The target is phosphoglycolate phosphatase from Desulfovibrionaceae.

Target sequence: MVFDFDGTLAELVLDFDEMKRRVAWIAAEFLLPAPVPGPTPVLEWIDAMRAEIDGRCGHDAGVHFFFQAHAAVTAMELEAALVGRLFEGARPLLVRLRQAGTRVGVITRNCDAAVRQVFPDLDACCDAFLPRNSVRHVKPHPQHLLQALELLRCPPGDALMVGDHPMDVTTALRAGTRAAGVASGRVSMQTLAEAGAHLVAPDAPALFAHLFQT

Starting minibinder sequence: SAEERLRRFIADLEDYADEVAGNPELYQTVDALIQATQRYLAHGEFTESSVDIFIRLAAEYIERAERESR

A model of the two together, with the target as the first chain:
């Protein structure tokens, strides 16, 4: 079993519009006209802008932008984590799954420090943890999930990816795993099913209650 | 190698974060730099010269944060 963190195991709210505004302000020192935030997720947008800055302003300018943008993103993630909380049933679920012999992984686009601020005993509750900075390619790239499965010694065909966003469903399908969508974030069960989730539930504990009913 | 230099720099930043743990604003800046440097390392698109630039920029940020925390 592999879980997303934000909105799946924990209530952790990031102001993505503010995050993109700050990244745009940083980019405005290198690009004219200043880039306007769009629908592209912030991490992918940073990579695209770095490539543009490299081409127009040189490699040194691109490295400068990359440094400032990621420092700003991380600072906002750490600030949001100060008020983040595990969902009530999250820790008992992970412990129960491991006691039943299920290998448990956690993957996230969030940084290590922010996750550990919210979930200090994470390492006691899972068998693999791959935050943003432990992988080259973050989800929805399938390698993020595949690297977690390698650490769990679990083939993709025997794995379930659990997440609260269509991005998690996409990650699962690209990796060749089953996908479960949970409505504990901002996305409905219907939208997660439409994205291709094999299973949907109101939250992660409810998902496993359905699977083990007999 | 460039990778070894980044890993050593991360270790140095982690040691410095421990030294400044009693200064919340400076600690937060150093912690954000650790994560940014880890992202740079994980991204895998770096050279010896680009690592020199990254490390210099990080040091300048720390020096600025040290001045502002006084």
């Amino acid at each position: 079993m592999v879980f997303d963190f934000d909105g799946t195991l924990a209530e952790l709210v990031l102001d993505f519009d503010e995050m993109k505004r700050r990244v745009a302000w940083i980019a405005a020192e290198f690009l004219l006209p200043a880039p306007v935030p769009g629908p592209t997720p912030v991490l992918e947008w940073i990579d695209a802008m770095r490539a543009e800055i490299d081409g127009r302003c040189g490699h040194d300018a691109g490295v400068h932008f990359f440094f400032q943008a990621h420092a700003a993103v991380t600072a906002m993630e750490l600030e949001a984590a100060l008020v983040g909380r595990l969902f009530e049933g999250a820790r008992p679920l992970l412990v129960r799954l491991r006691q039943a012999g299920t290998r448990v992984g956690v993957i996230t686009r969030n940084c290590d420090a922010a996750v550990r601020q919210v979930f200090p005993d994470l390492d006691a509750c899972c068998d693999a943890f791959l935050p943003r900075n432990s992988v080259r390619h973050v989800k929805p790239h399938p390698q993020h999930l595949l690297q977690a499965l390698e650490l769990l010694r679990c083939p993709p065909g025997d794995a379930l990816m659990v997440g609260d966003h269509p991005m998690d469903v996409t990650t699962a399908l690209r990796a060749g795993t089953r996908a479960a969508g949970v409505a504990s974030g901002r996305v409905s069960m219907q939208t997660l099913a439409e994205a291709g989730a094999h299973l949907v539930a109101p939250d992660a504990p409810a998902l496993f209650a359905h699977l083990f009913q007999t | 190698s460039a990778e070894e230099r980044l890993r050593r720099f991360i270790a140095d930043l982690e040691d410095y974060a421990d030294e400044v743990a009693g200064n919340p604003e400076l600690y937060q800046t150093v912690d954000a730099l650790i994560q940014a440097t880890q992202r740079y390392l994980a991204h895998g698109e770096f050279t010896e010269s680009s690592v020199d630039i990254f490390i210099r920029l990080a040091a300048e940020y720390i020096e600025r944060a040290e001045r502002e925390s006084r």

Every structure and binding outcome here is computed rather than measured.

The Y40L mutation is predicted to reduce affinity relative to the starting design, our first incumbent. Y40, on the binder's second helix, rests against the target's F66. Leucine keeps that contact and adds the target's V63, while other binder contacts shift, with A58 losing the target's F67. An aromatic ring may suit F66 better than a branched chain does, though the contacts alone do not settle it.

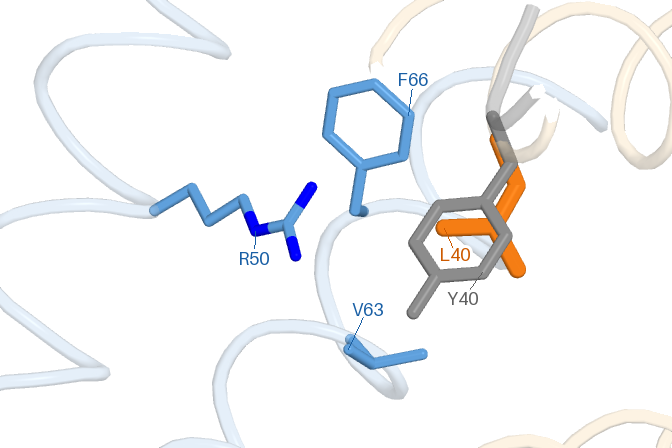
Y40L near the target's R50, V63 and F66, with the old side chain gray, the new one orange and target residues blue. Here and below, any dashes link polar atoms that lie close in one sampled model; the description keeps to bonds found in a majority of the models.

Next is A36L+A42G+I53F, and the predicted call is much weaker binding. In the incumbent, A36 lies against the target's H70 and A71, A42 against its N133, and I53, on the binder's third helix, against its D60 and V63. The variant cannot be placed reliably on the target. Larger side chains could crowd these sites and glycine could loosen the helix, but the effects cannot be separated.

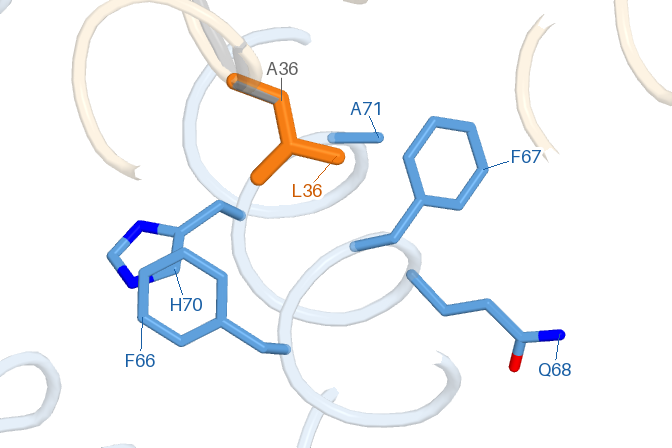
A36L, overlaid on the incumbent's pose, near the target's F67, H70 and A71.

Set against the incumbent, A32S+R39N+L57S is predicted to bind far worse. The binder's R39 normally reaches past the target's F66 and H70 to hydrogen bond with the loop backbone at R132, V135 and R136. Asparagine is probably too short for that. The serines also put polar groups where A32 meets the target's T74 and A75, and where L57 meets its H64 and F67. With no dependable pose, these remain guesses.

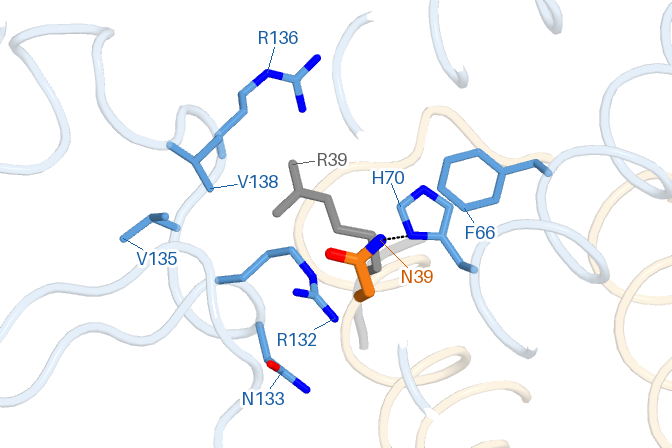
R39N with the target's F66, H70, R132, V135 and R136.

I read the prediction for A36P+E45R+F54Y as a large loss for binding. No convincing complex emerges. Proline lacks the backbone NH that a helix needs and could distort the binder's second helix. E45, in a binder loop, only grazes the target's R50, but arginine there could bring like charges together. F54Y alters a ring that sits on the target's V63 and F67.

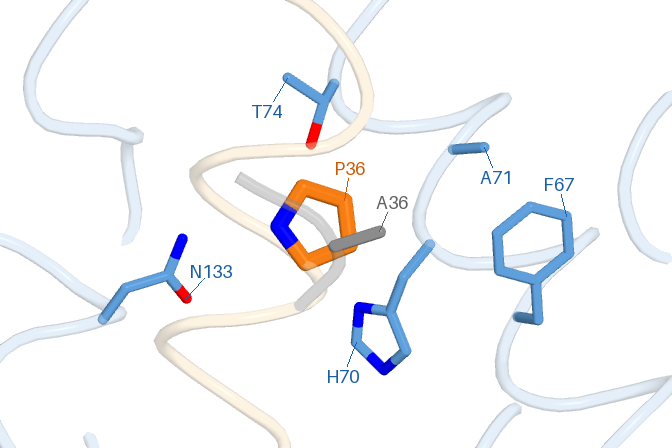
A36P, overlaid on the incumbent's pose, near the target's F67, H70 and A71.

According to the prediction, F54Y alone binds far worse than the incumbent. This mutation is therefore enough to spoil the design without its previous companions, and again the pose is uncertain. Tyrosine adds only a hydroxyl, so I infer that the nonpolar surface of the target's V63 and F67 offers it either no room or no hydrogen bonding partner.

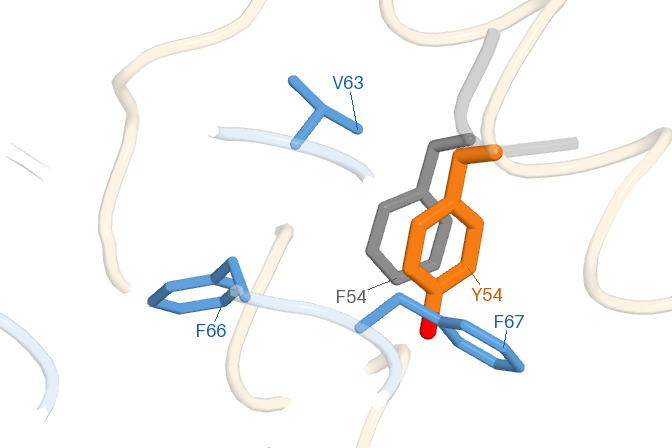
F54Y beside the target's V63, F66 and F67.

The A42P+S50G+I53D combination sharply reduces predicted affinity. The model finds no trustworthy arrangement, but there are several suspects. Proline and glycine both tend to destabilize helices, and the binder's S50 had been touching the target's H59. I53D replaces a hydrophobic side chain with a negative charge next to the target's D60, which is also negative.

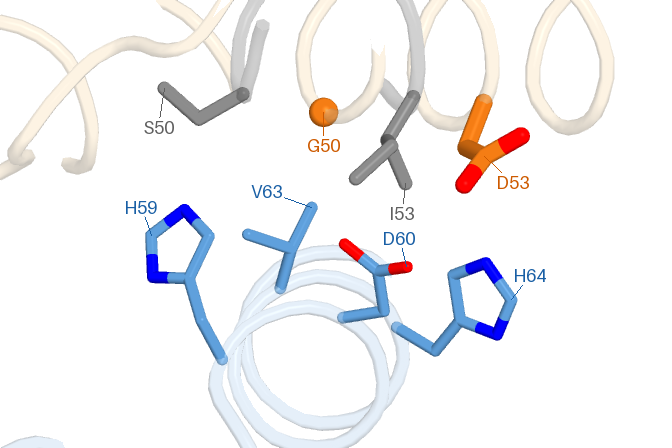
I53D and S50G facing the target's H59, D60, V63 and H64.

For Q28L+A42K+L57G, the predicted call is much weaker binding. The binder's Q28 hardly reaches the target's A75, so it has little contact to lose. Glycine at 57 removes the whole side chain that covered the target's H64 and F67, and lysine at 42 adds positive charge near a target loop containing R132 and R136. Either might matter, but there is no reliable pose to check.

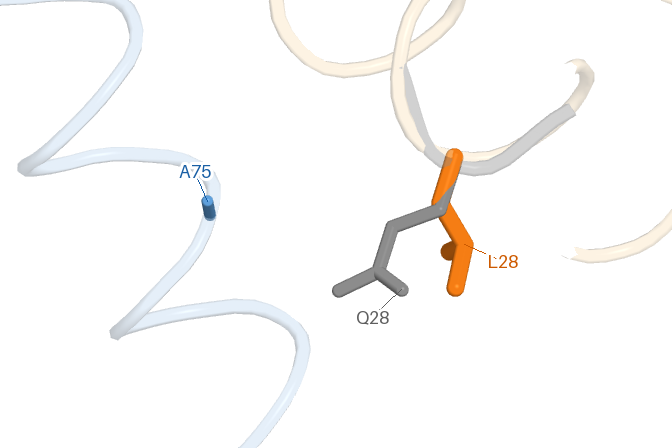
Q28L, overlaid on the incumbent's pose, near the target's A75.

Compared with the incumbent, A42D is judged far worse in predicted binding. You might expect aspartate to welcome the arginines in the target's loop, yet the binder no longer settles into a clear position. A42 sits directly against the target's N133. A carboxylate there may lose water without finding a partner, and aspartate is also a poorer helix former than alanine.

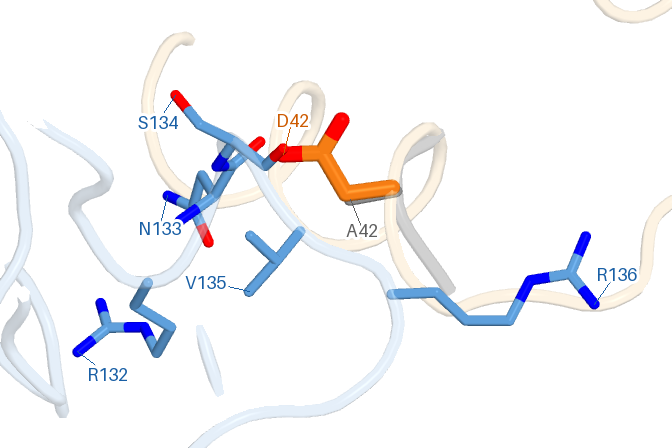
A42D, overlaid on the incumbent's pose, beside the target's loop from R132 to R136.

As I see the prediction, A36L+R39K+A58I is a large loss for binding. Its placement on the target is unresolved. Two alanines become bulky, one facing the target's H70 and A71 and the other its F67, which could hold the helices away from the surface. Lysine keeps the positive charge at binder position 39, and this design cannot tell us its individual effect.

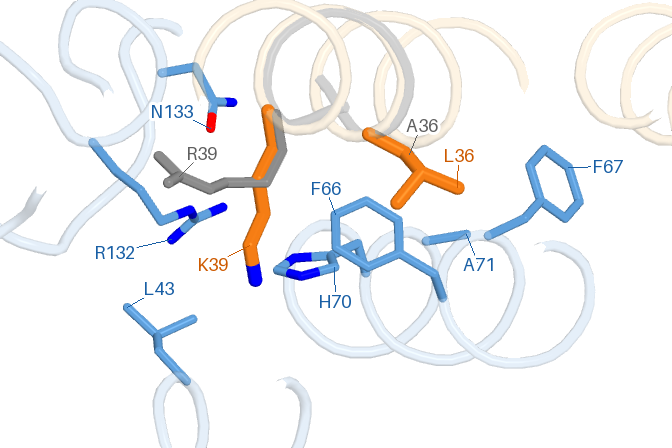
R39K and A36L, overlaid on the incumbent's pose, with the target's F66, H70, A71, R132 and N133.

The prediction has Y40F+H43F+Y61F binding worse than the incumbent. All three binder positions stay aromatic but lose their polar groups. Y40 and H43 originally touch the target's F66, and Y61 its F67. H43 also hydrogen bonds to the target's D47, which a phenylalanine side chain cannot do. That may contribute, though the variant's pose is too uncertain to say.

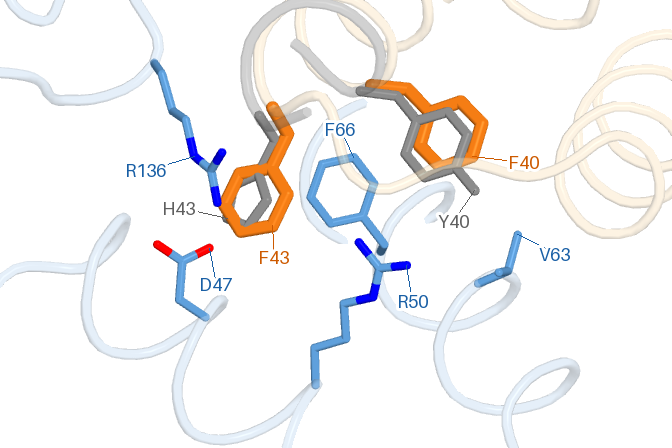
H43F and Y40F near the target's D47, R50 and F66.

The L57A mutation lowers predicted affinity. Leucine spans the target's H64 and F67, whereas alanine reaches only F67. Since nothing else is mutated, the simplest inference is that the longer side chain supplies useful packing beneath the third helix of this binder.

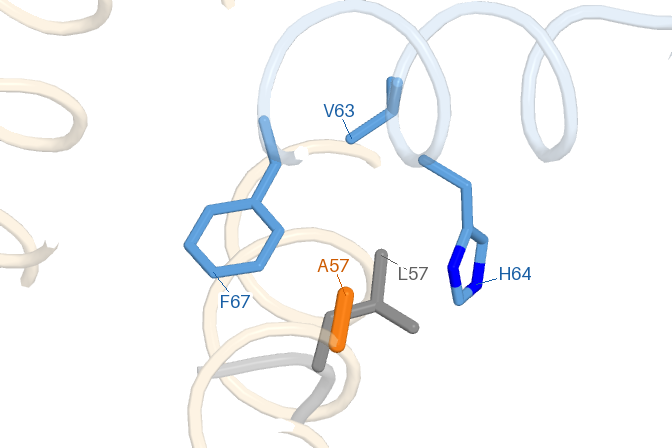
L57A opposite the target's V63, H64 and F67.

With H43L+E45D+I53T, the predicted call is weaker binding. The binder's L43 keeps the target's F66 and gains a backbone hydrogen bond to R136, but gives up the bond to D47. Binder D45 forms a salt bridge with the target's R50, while T53 only brushes its D60 and V63. Elsewhere, binder A36 loses the target's A71, and Q38 and R39 stop resting on its N133. The new polar contacts apparently do not repay the losses.

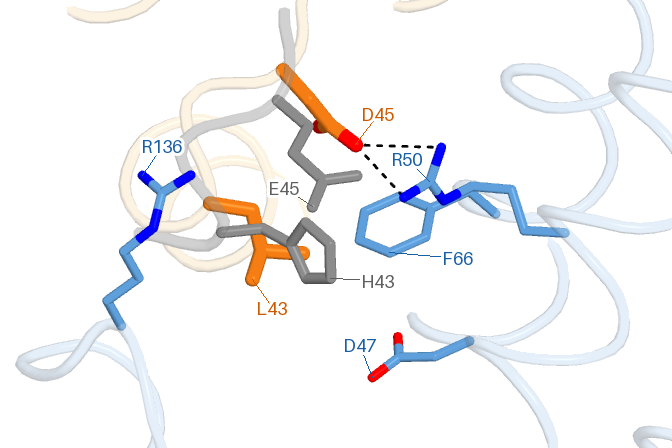
H43L and E45D with the target's D47, R50, F66 and R136.

Measured against the incumbent only by prediction, Q38Y binds far worse. The binder's Q38 lies against N133 in the target's loop, and with tyrosine no credible complex is found. A flexible amide can adapt to that polar neighbor, whereas a large, rigid ring may simply not fit.

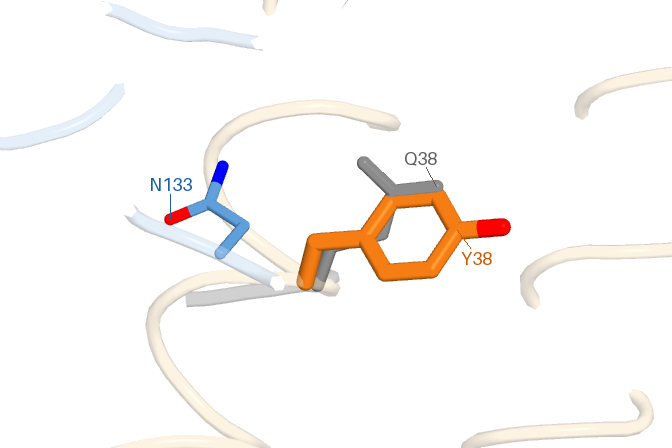
Q38Y, overlaid on the incumbent's pose, next to the target's N133.

My reading of the prediction is that R39K is a gain for binding. Lysine keeps contact with the target's H70, R132 and N133 and still hydrogen bonds to the backbone of V135 and R136, although it loses F66 and the bond to R132. Its binder neighbors adjust: Q35 trades a backbone bond to the target's N133 for bonds to the backbone of D112 and A113, Q38 gains a bond to N133, and A36 loses A71. The slimmer side chain may let the helix sit more favorably. R39K is carried forward as the incumbent.

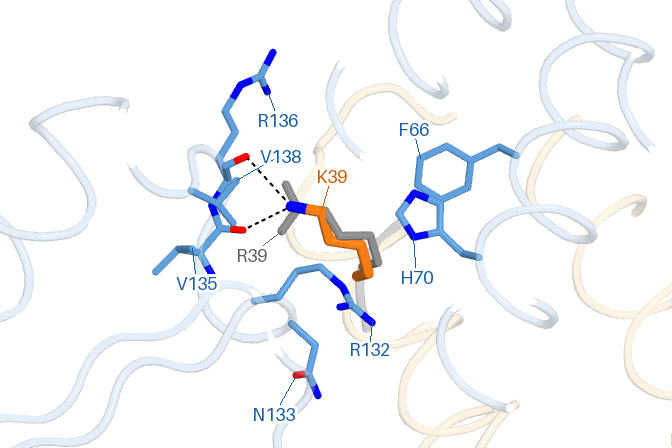
R39K with the target's H70, R132, N133, V135 and R136.

According to the prediction, K39R+S50E+I53V binds far worse than the new incumbent. The restored arginine bonds to the target's backbone at R132 and V135, but loses N133 and R136 and brings its charge close to that of R132. Binder E50 still touches the target's V63, and V53 touches D60 and V63. The result agrees with a preference for lysine at 39, but the other mutations may share in the loss.

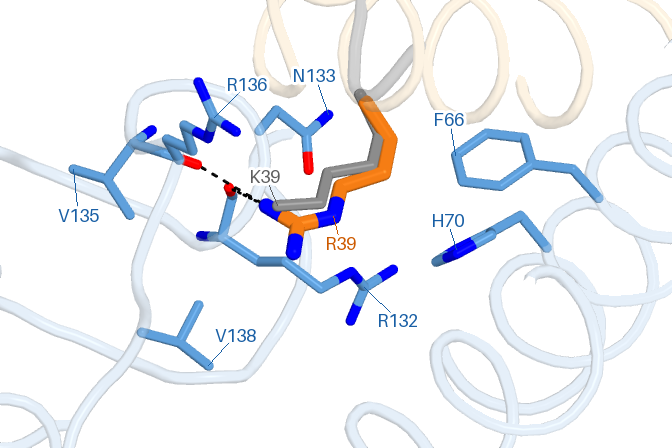
K39R among the target's H70, R132, N133, V135 and R136.

The D18G+A36V+A42V combination greatly enhances predicted affinity. Binder V36 regains the target's A71 while keeping H70, V42 extends from the target's V135 to S134, and K39 adds a hydrogen bond to the R132 backbone. Position 18, on the binder's first helix, makes no lasting target contact before or after. The valines plausibly fill small gaps, although no mutation is isolated. All three join R39K in the incumbent.

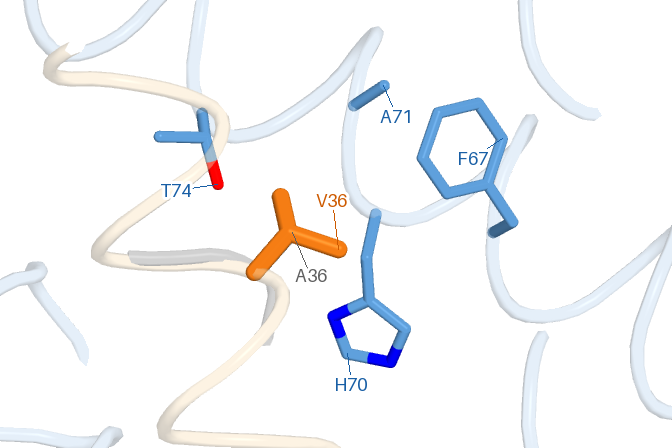
A36V facing the target's F67, H70, A71 and T74.

For V36I+V42L+G44A, the predicted call is much weaker binding. Binder I36 touches the same target residues as valine, L42 adds N133 and a backbone bond to R136, and A44, in the binder's loop, skims R136. Meanwhile, binder Q38 and K39 stop resting on the target's N133, and E45 loses its salt bridge with R136. The extra bulk seems to displace useful neighboring contacts, so a residue touching more need not help the whole interface.

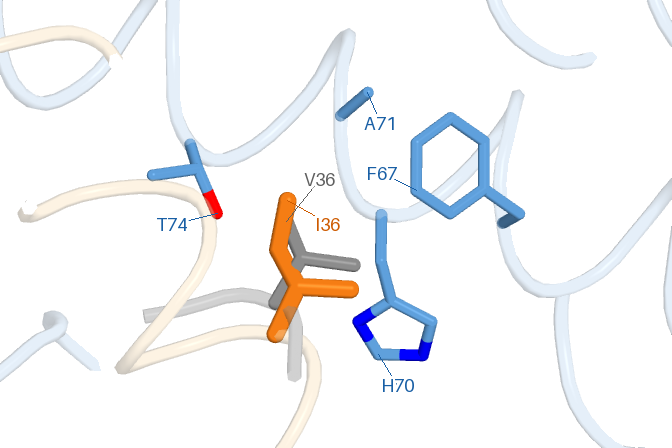
V36I near the target's F67, H70, A71 and T74.

The A32V+Q35N+L57A variant is predicted to bind about as well as the incumbent. Binder V32 adds the target's A71 and A75 to its contact with T74. N35 loses T74 but keeps the hydrogen bonds to the target's D112, A113 and N133, and V36 picks up F67. A57 again loses the target's H64. Since L57A hurt in the starting design, the added packing may be compensating here. These mutations are not carried forward.

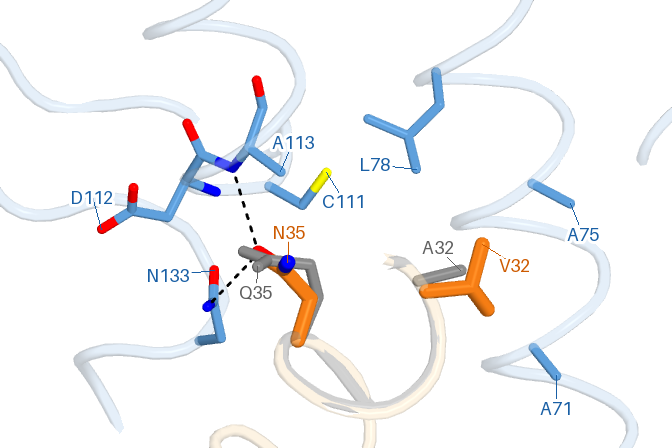
Q35N and A32V with the target's A71, A75, D112, A113 and N133.

The best design overall is D18G+A36V+R39K+A42V, which has a confidently modelled interface and is predicted to bind far better than the start.

Final sequence: SAEERLRRFIADLEDYAGEVAGNPELYQTVDALIQVTQKYLVHGEFTESSVDIFIRLAAEYIERAERESR

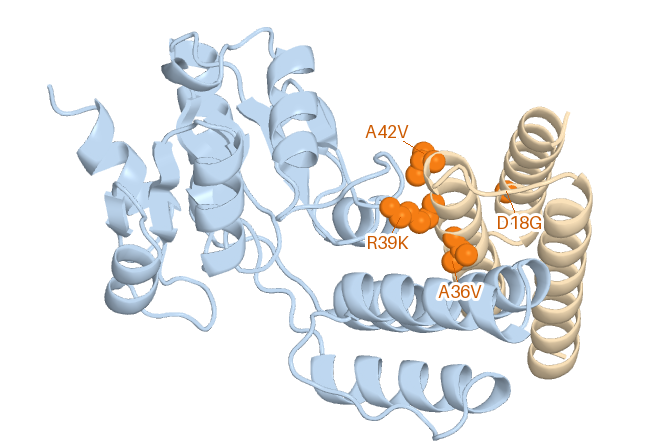
The final complex, with the target pale blue, the binder pale orange and the side chains that differ from the start as orange spheres.

Against this target, the predictions favor close nonpolar packing on its helical face together with polar contacts to its loops. Binder L33, F54, L57, A58 and Y61 gather around the target's F67, while Y40 and H43 cover F66. Phenylalanine is strongly preferred to tyrosine at binder position 54, and tyrosine to leucine at 40. Leucine is the safer choice at 57, though alanine is tolerated in one combination.

Toward the loops, the predictions favor lysine at binder position 39, bonding to the backbone of the target's R132, V135 and R136. They favor an amide at 35 for the target's D112, A113 and N133, and glutamine at 38 for N133. Binder E45 adds a salt bridge to the target's R136. At binder positions 36 and 42, valine appears to be the best size tried, though the two valines are introduced only together and alongside D18G.

The clearest things to avoid in the binder are F54Y, A42D and Q38Y, each a large predicted loss alone. Side chains larger than valine at 36 or 42, proline in the contacting helices and a negative charge facing the target's D60 also look unfavorable, but that evidence comes only from combined mutations.